# Fitting a minibinder to a DUF3592 domain

A tryptophan marks this site: it sits in a loop of the target, a DUF3592 domain-containing protein, beside another tryptophan and a leucine. The binder is a 92-residue miniprotein. All structures and effects on binding here are computed estimates, not measurements.

Target: MEKETMGTVISVTKQWWLKVNRKPVRAHAMDGAAFPHTIKVKYTIDGKEYICRKWIGAGNKIPDKGTTIKVTYCEDNPSKARIEL

Starting binder: GDELIRALYHLERPERLRLPTPDDEVEIVRPLHENPPGVLVARDENGNPEVLFIFRPTPGAPVVPVTLRIRGQPDQEGTIDYDIFIAMRRAQ

This is the structural model for those sequences.
């Protein structure tokens, strides 16, 4: 059964080694437009800390470190999780 | 670099070829000197492939074309800079 919680972005890593050919994007989505990023999100379930990683493709909005994001996790295995941005 | 190509050559022993730790972003999964093309993978916390990088290395060319297959998203095209890739892994 899946449950939801709130996690915190603890790292944002720009992937400088990989330049992606851009589609036209809106001006307010220019962060990370040429380079993808990986974020790490920390969340706590029943006193235990977990980290979920998310690859964010070039041209998409990149959340700032320290922001709160919804995390959907498996109740039976909270390390099995996903983030929807 | 030659080190990345040699690492991919030994994919039949993935634990010996694997460069990632929990902090590593990308894992090498297929030898480059053979057909089909070389493959790198970035995995999520569950160990499932999140991004596949499919490319054909060009000896002596540090920047090569790559196709990105991102879980749940259409394919993207781009370029890999091997020198930056190696430098980032060593700095991490």
């Amino acid at each position: 059964m899946e449950k939801e919680t709130m996690g915190t972005v603890i790292s944002v890593t720009k992937q400088w080694w990989l330049k992606v050919n851009r589609k036209p994007v809106r001006a307010h989505a220019m962060d990370g437009a040429a380079f993808p990023h990986t974020i790490k999100v920390k969340y706590t379930i029943d006193g235990k800390e977990y980290i979920c990683r998310k690859w964010i493709g070039a041209g998409n909005k990149i959340p700032d470190k320290g922001t709160t994001i919804k995390v959907t996790y498996c109740e039976d295995n909270p390390s099995k999780a996903r983030i929807e941005l | 670099g030659d080190e990345l190509i040699r690492a991919l050559y030994h994919l039949e022993r993935p634990e010996r070829l694997r460069l990632p730790t929990p902090d590593d972003e990308v894992e090498i999964v297929r030898p480059l000197h053979e057909n089909p093309p070389g493959v790198l993978v970035a995995r999520d916390e569950n160990g499932n492939p999140e991004v596949l990088f499919i490319f054909r290395p060009t000896p002596g060319a540090p920047v090569v074309p790559v196709t990105l297959r991102i879980r749940g998203q259409p394919d993207q095209e781009g370029t890999i800079d091997y020198d930056i890739f190696i430098a980032m892994r060593r700095a991490q």

At the start, the binder's fifth strand pairs with the target loop carrying W17, and its third strand lies against target W55. Every change is in the binder, and each mutant is compared with the parent, the best design so far.

## 1. L52E and F53M

What's the binding verdict on L52E with F53M? Prediction: favorable, with much stronger binding. This mutant becomes the parent.

Both changes are in the binder's third strand, where position 52 makes no steady contact. F53 packs against target W17, L18 and W55; the flexible methionine keeps the tryptophans but releases L18. The pose shifts: binder V66 meets target L18 and binder L68 meets target P36, while binder D81 loses its backbone bond to target W17. Repacking may explain the gain, but neither change can be credited alone.

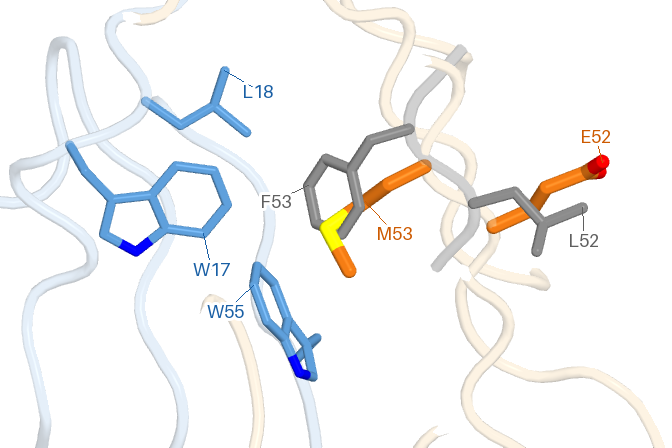
F53M and L52E with target W17, L18 and W55, showing old side chains in gray, new ones in orange and target residues in blue. These views use one predicted model apiece and draw its polar contacts as dashes; a bond that most other predictions lack is treated as absent in the text.

## 2. H10N and T21D

Is H10N with T21D likely to strengthen binding? Prediction: no, probably neutral. The parent stays.

Binder position 10, in the first helix, has no steady contact either way. In a binder loop, T21 only grazes target R53, whereas aspartate forms a salt bridge with target K40. The new charge pair brings no net benefit in this combination.

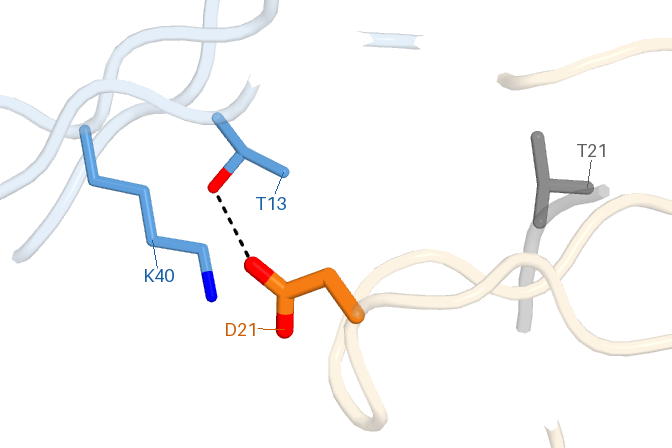
T21D with target T13 and K40, the old binder overlaid on the new pose.

## 3. H10N

Tighter or looser binding after H10N alone? Prediction: tighter. This mutant becomes the parent.

Asparagine, like histidine, makes no steady contact, so any effect is presumably indirect. Binder E50 gains packing against target W55, while binder D24 loses a salt bridge to target R53 and binder E45 leaves target S79. In hindsight, T21D may have offset this gain.

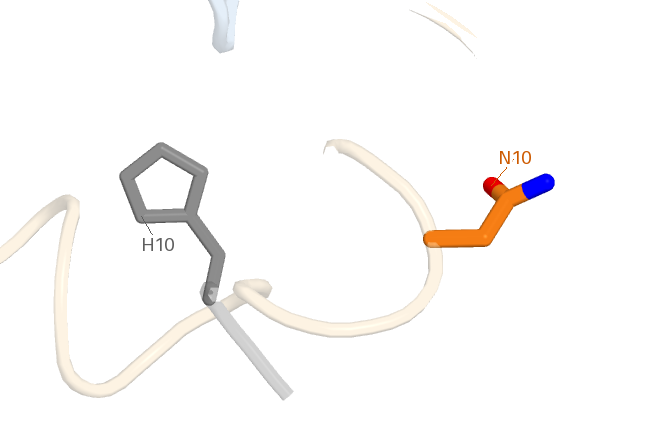
H10N, the old binder overlaid on the new pose, with no target residue near enough to draw.

## 4. E3R and R6Q

Do E3R and R6Q bring about stronger binding than the parent's? Prediction: no, binding weakens. The parent stays.

Both alter charge on the binder's first helix, without steady target contact before or after. Binder E25 gains a salt bridge to target R53, so the contacts do not explain the decline.

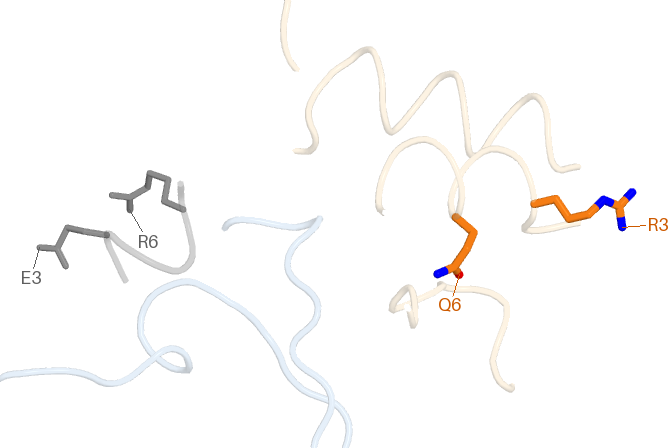
E3R and R6Q, the old binder overlaid on the new pose, with no target residue in range.

## 5. R6S and I80F

Is this binder improved by R6S and I80F? Prediction: it appears not; binding worsens. Neither is kept.

Binder position 6 stays off the interface. In the fifth strand, phenylalanine packs against target W17 as I80 does. Binder D81 regains its backbone bond to that tryptophan, and binder F85 and M88 add packing on target W17 and W16, respectively. The added contacts leave the setback unexplained.

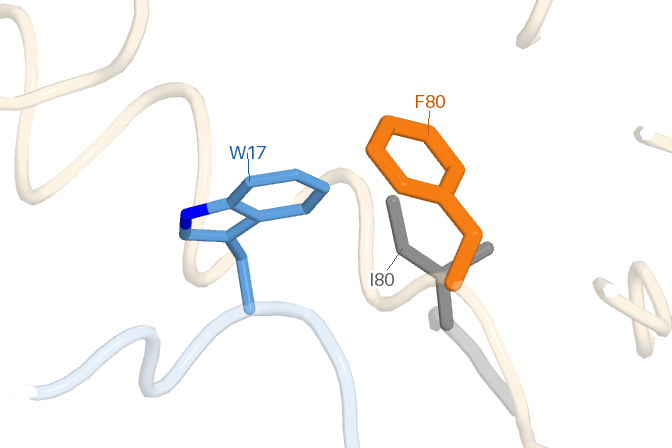
I80F beside target W17.

## 6. R6F and I70A

What's the binding verdict on R6F with I70A? Prediction: unfavorable, with much weaker binding. The parent stays.

Binder position 6 again makes no steady contact. I70, in the fourth strand, rests against target W55, which alanine's methyl group scarcely reaches. Binder L68 also loses target P36. Lost hydrophobic packing is a plausible cause, though R6F may contribute.

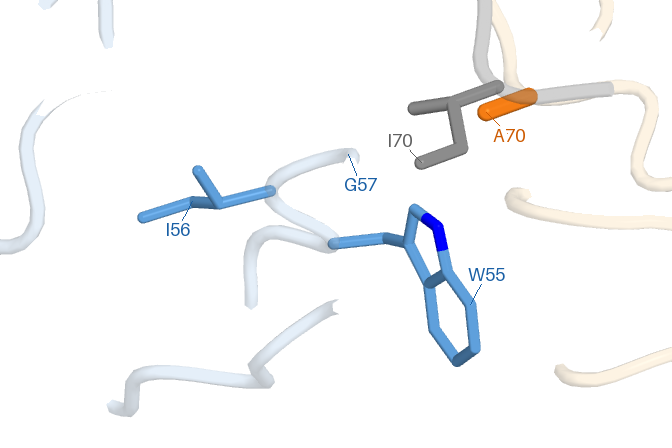
I70A with target W55, I56 and G57.

## 7. Q76S and E77D

Are Q76S and E77D likely to strengthen binding? Prediction: no, they probably weaken it greatly. Both are dropped.

In the binder's fifth strand, Q76 lies against target V20, G57 and A58 and hydrogen-bonds to the A58 backbone. Binder E77 pairs backbone to backbone with target N21. With both side chains shortened, no reliable placement emerges, so new contacts cannot be read.

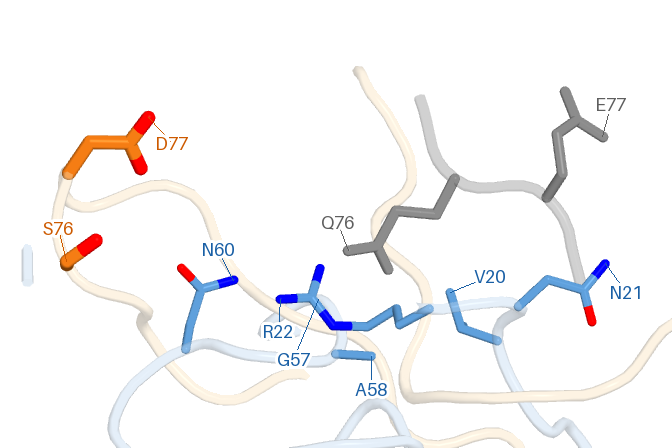
Q76S and E77D overlaid on the earlier pose, with target V20, N21, G57 and A58.

## 8. E50D

Tighter or looser binding after E50D? Prediction: looser. The parent stays.

E50, in the binder's third strand, forms a salt bridge with target R53, packs against target K54 and W55, and hydrogen-bonds to the W55 backbone. Aspartate, one carbon shorter, retains only the salt bridge. Reach seems to matter here as well as charge.

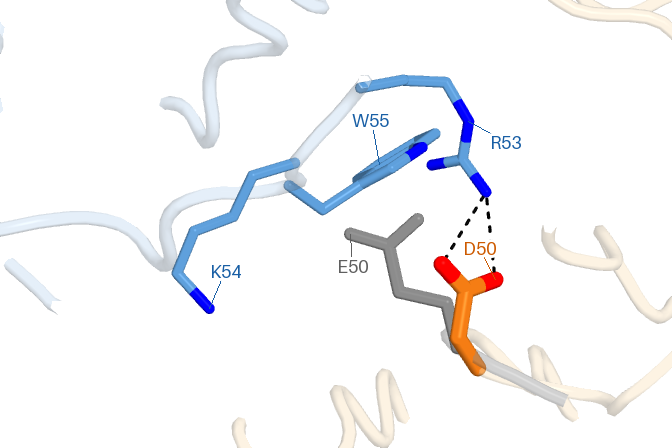
E50D with target R53, K54 and W55.

## 9. R13Y and L68I

Do R13Y and L68I bring about stronger binding than the parent's? Prediction: no, binding weakens. Neither is kept.

Binder position 13, in the second helix, has no steady contact either way. In the fourth strand, L68 touches target L18 and P36, but isoleucine touches only L18. Branching closer to the backbone may suit this surface less well, although L68I is not tested alone.

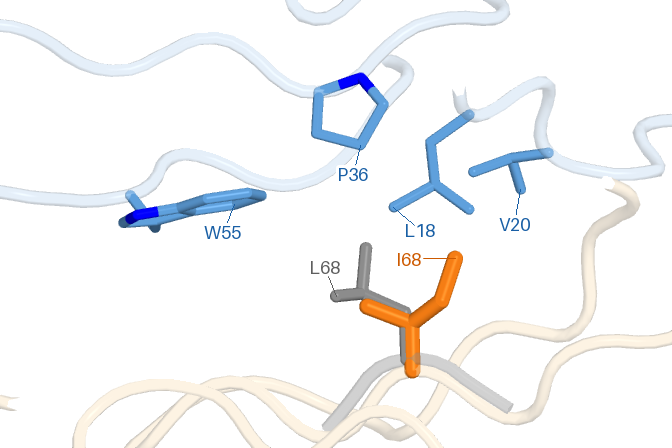
L68I with target L18, V20, P36 and W55.

## 10. Q76N

Is this binder improved by Q76N? Prediction: it appears not; binding worsens sharply. The parent stays.

Asparagine keeps the amide on a shorter stem, and the complex again has no dependable pose. Glutamine's length probably lets it both lie against target V20 and reach the target A58 backbone. Shortening binder position 76 could by itself account for mutant 7.

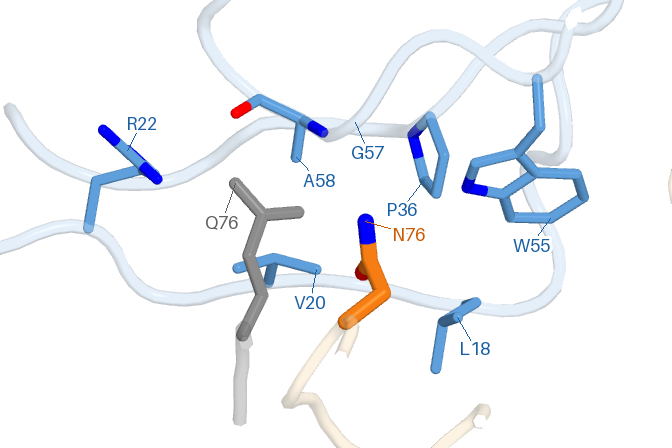
Q76N with target residues including V20, G57 and A58.

## 11. E3W and R13Q

What's the binding verdict on E3W with R13Q? Prediction: unfavorable, with weaker binding. Both are dropped.

Neither helical position in the binder contacts the target steadily, before or after. Elsewhere, binder I84 loses its packing against target W17, which may matter, but the link to these changes is unclear.

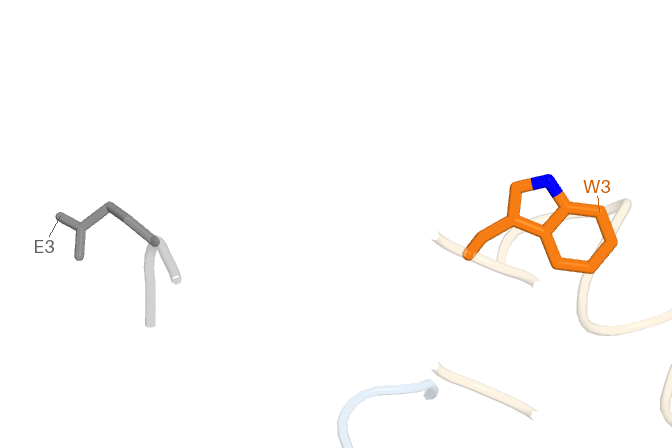
E3W, the old binder overlaid on the new pose, with no target residue close enough to show.

## 12. E3W and I70W

Is E3W with I70W likely to strengthen binding? Prediction: no, it probably weakens it. The parent stays.

Binder position 3 remains off the interface. Tryptophan at 70 keeps target W55 and adds target P36 and G57, but the pose shifts. Binder E25 and V26 gain contacts, while binder V66 and L68 lose target L18 and P36, respectively, and binder Q73 loses its bond to the target W55 backbone. The large ring may displace useful neighbors.

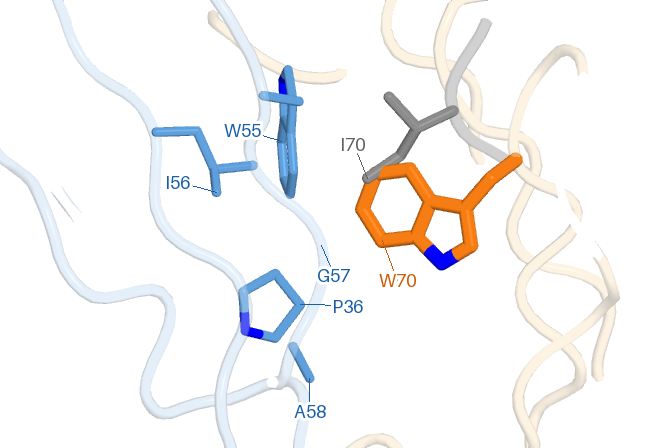
I70W with target P36, W55 and G57.

## 13. I70H

Tighter or looser binding after I70H? Prediction: much looser. The parent stays.

Where isoleucine packs against target W55, the polar histidine only brushes W55 and G57. Binder L68 again loses target P36, and binder Q73 its bond to the target W55 backbone. Binder E45 replaces N46 against target K80. This lone change suggests that position 70 needs a well-fitted nonpolar side chain.

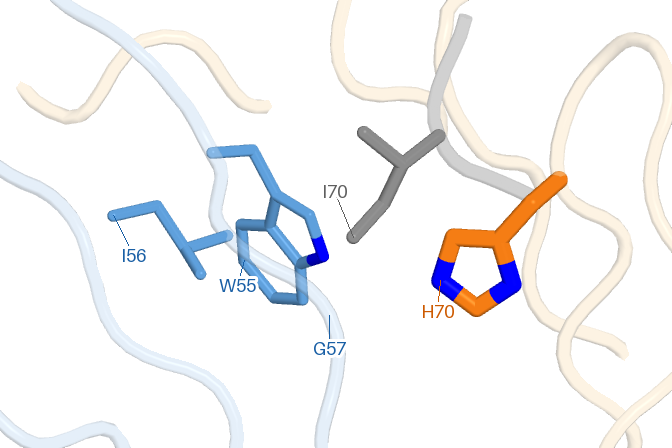
I70H with target W55, I56 and G57.

## 14. D2Y and I70Y

Do D2Y and I70Y bring about stronger binding than the parent's? Prediction: no, binding weakens. Neither is kept.

Binder position 2, in the first helix, makes no steady contact. Tyrosine at 70 keeps the packing on target W55, hydrogen-bonds to it and reaches target G57. Yet the pose shifts, and binder M53, L68 and Q73 lose their packing or bond with target W17, P36 and W55, respectively. Every replacement for I70 tried loses the P36 contact, suggesting that isoleucine's shape supports its neighbors.

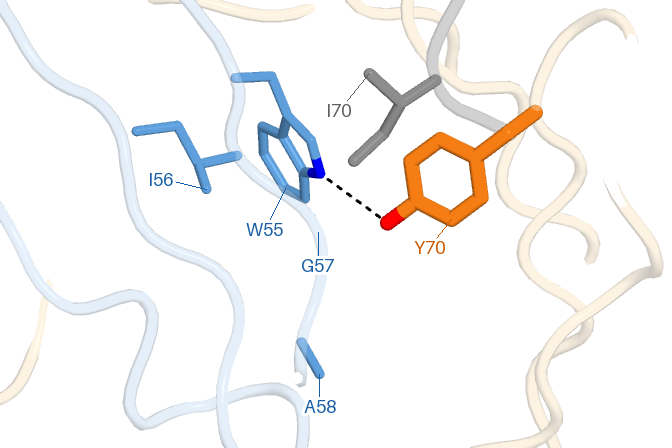
I70Y with target W55, I56, G57 and A58.

## 15. N46D and V51L

Is this binder improved by N46D and V51L? Prediction: it appears not; binding worsens. The parent stays.

In a binder loop, aspartate keeps N46's packing against target K80 and adds a salt bridge. In the third strand, leucine touches target W55 as V51 does, but neighboring binder E50 loses its packing and hydrogen bond there. That loss may outweigh the charge pair, though the changes are not separated.

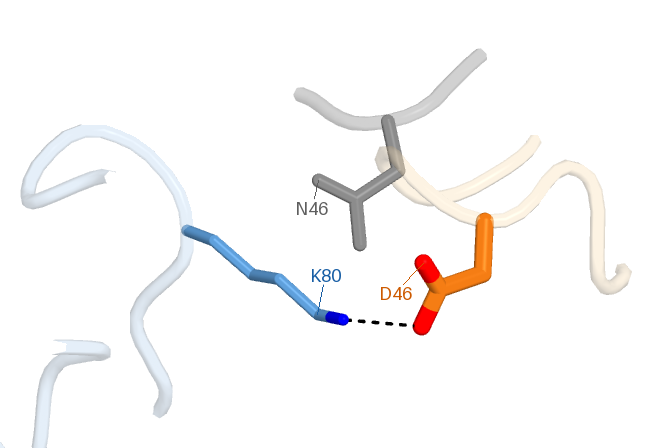
N46D with target K80, the old binder overlaid on the new pose.

## 16. M53F and Y82R

What's the binding verdict on M53F with Y82R? Prediction: indifferent, with no real change. The parent stays.

Binder position 82, in the third helix, makes no steady contact. In this parent, M53 touches only target W17; phenylalanine adds target L18 and W55. Binder D23 gains a hydrogen bond with target K40, while binder Q73 loses its bond to target W55. Either hydrophobic residue seems acceptable, which cautions against crediting methionine for mutant 1.

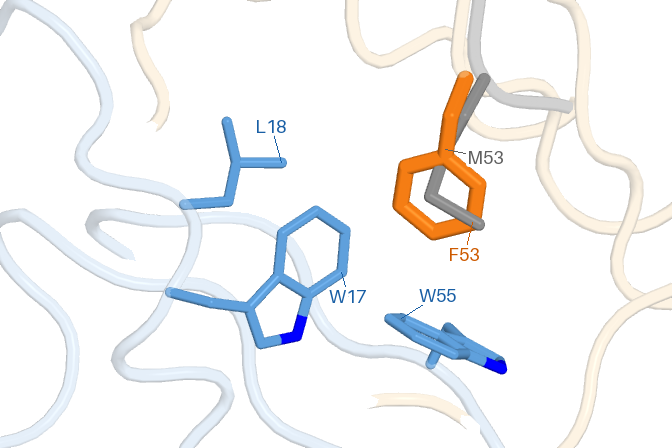
M53F with target W17, L18 and W55.

## 17. Q73L and E77K

Are Q73L and E77K likely to strengthen binding? Prediction: no, they probably weaken it greatly. Both are dropped.

Q73, in a binder loop, hydrogen-bonds to the backbone of target W55 and G57. Leucine's side chain cannot do so and merely skims G57; binder I70 also loses target W55. Lysine at 77 preserves the backbone pairing with target N21. The lost contacts point toward Q73L, although the charge reversal may contribute.

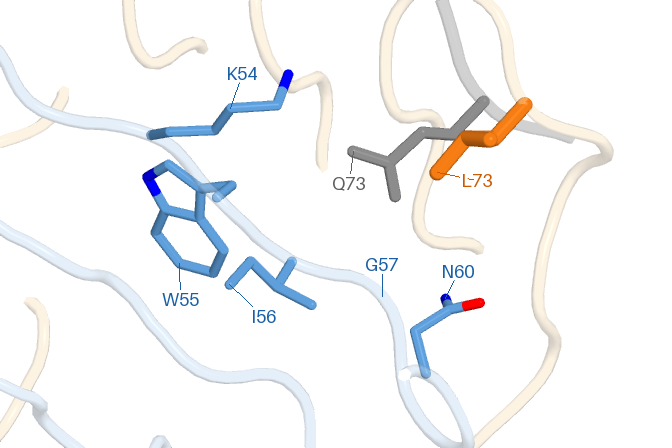
Q73L with target residues including W55 and G57.

## 18. D2N and Q73A

Tighter or looser binding after D2N and Q73A? Prediction: looser. The parent stays.

Binder position 2 remains out of contact. Alanine at 73 gives up glutamine's hydrogen bonding and makes no steady contact, and binder I84 loses target W17. Both replacements for Q73 are consistent with a useful role for its amide, though neither is tested alone.

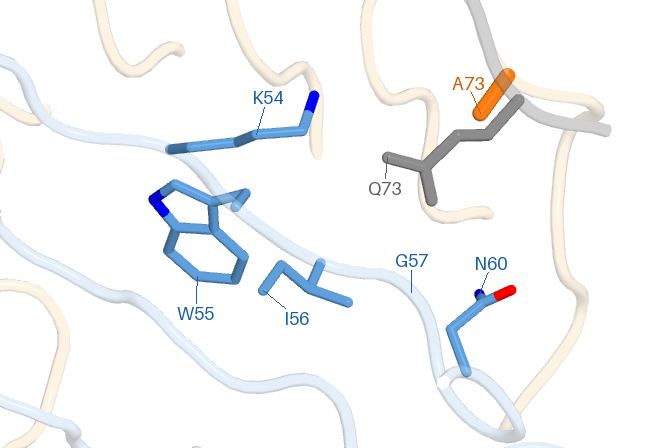
Q73A with target K54, W55, I56, G57 and N60.

## The resulting design

The best design is mutant 3, carrying H10N, L52E and F53M. It has a confidently modelled interface and is predicted to bind much more strongly than the start.

Final binder: GDELIRALYNLERPERLRLPTPDDEVEIVRPLHENPPGVLVARDENGNPEVEMIFRPTPGAPVVPVTLRIRGQPDQEGTIDYDIFIAMRRAQ

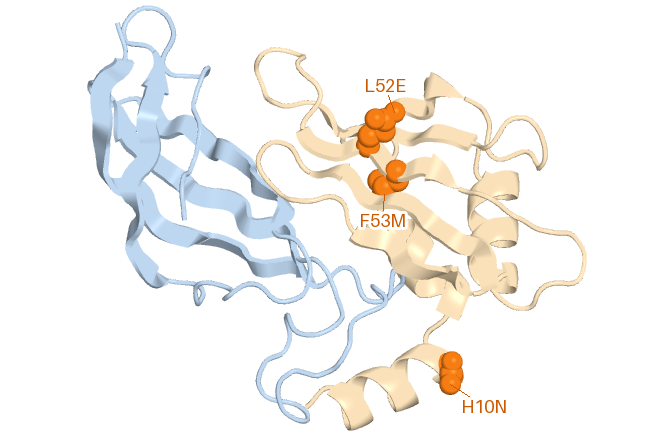
The final complex, target in pale blue and binder in pale orange, with side chains that differ from the start as orange spheres.

## What this target wants

The predictions favor hydrophobic cover for the target's tryptophans. Binder M53, F55, I80, I84 and M88 surround target W17, with phenylalanine apparently also acceptable at 53. Binder V51 and I70 meet target W55, where isoleucine fares better than alanine or any ring tried at 70. Binder V66 and L68 cover target L18, with the leucine also reaching target P36.

They also favor long polar side chains that reach the target's backbone: binder E50 to W55, Q73 to W55 and G57, and especially Q76 to A58. Binder positions 77 and 79 add backbone pairing with target N21 and K19.

On these predictions, avoid shortening E50 or Q76, removing Q73's amide, or replacing I70. Be wary of added bulk or salt bridges that cost existing contacts, and do not assume that changes away from the interface are harmless.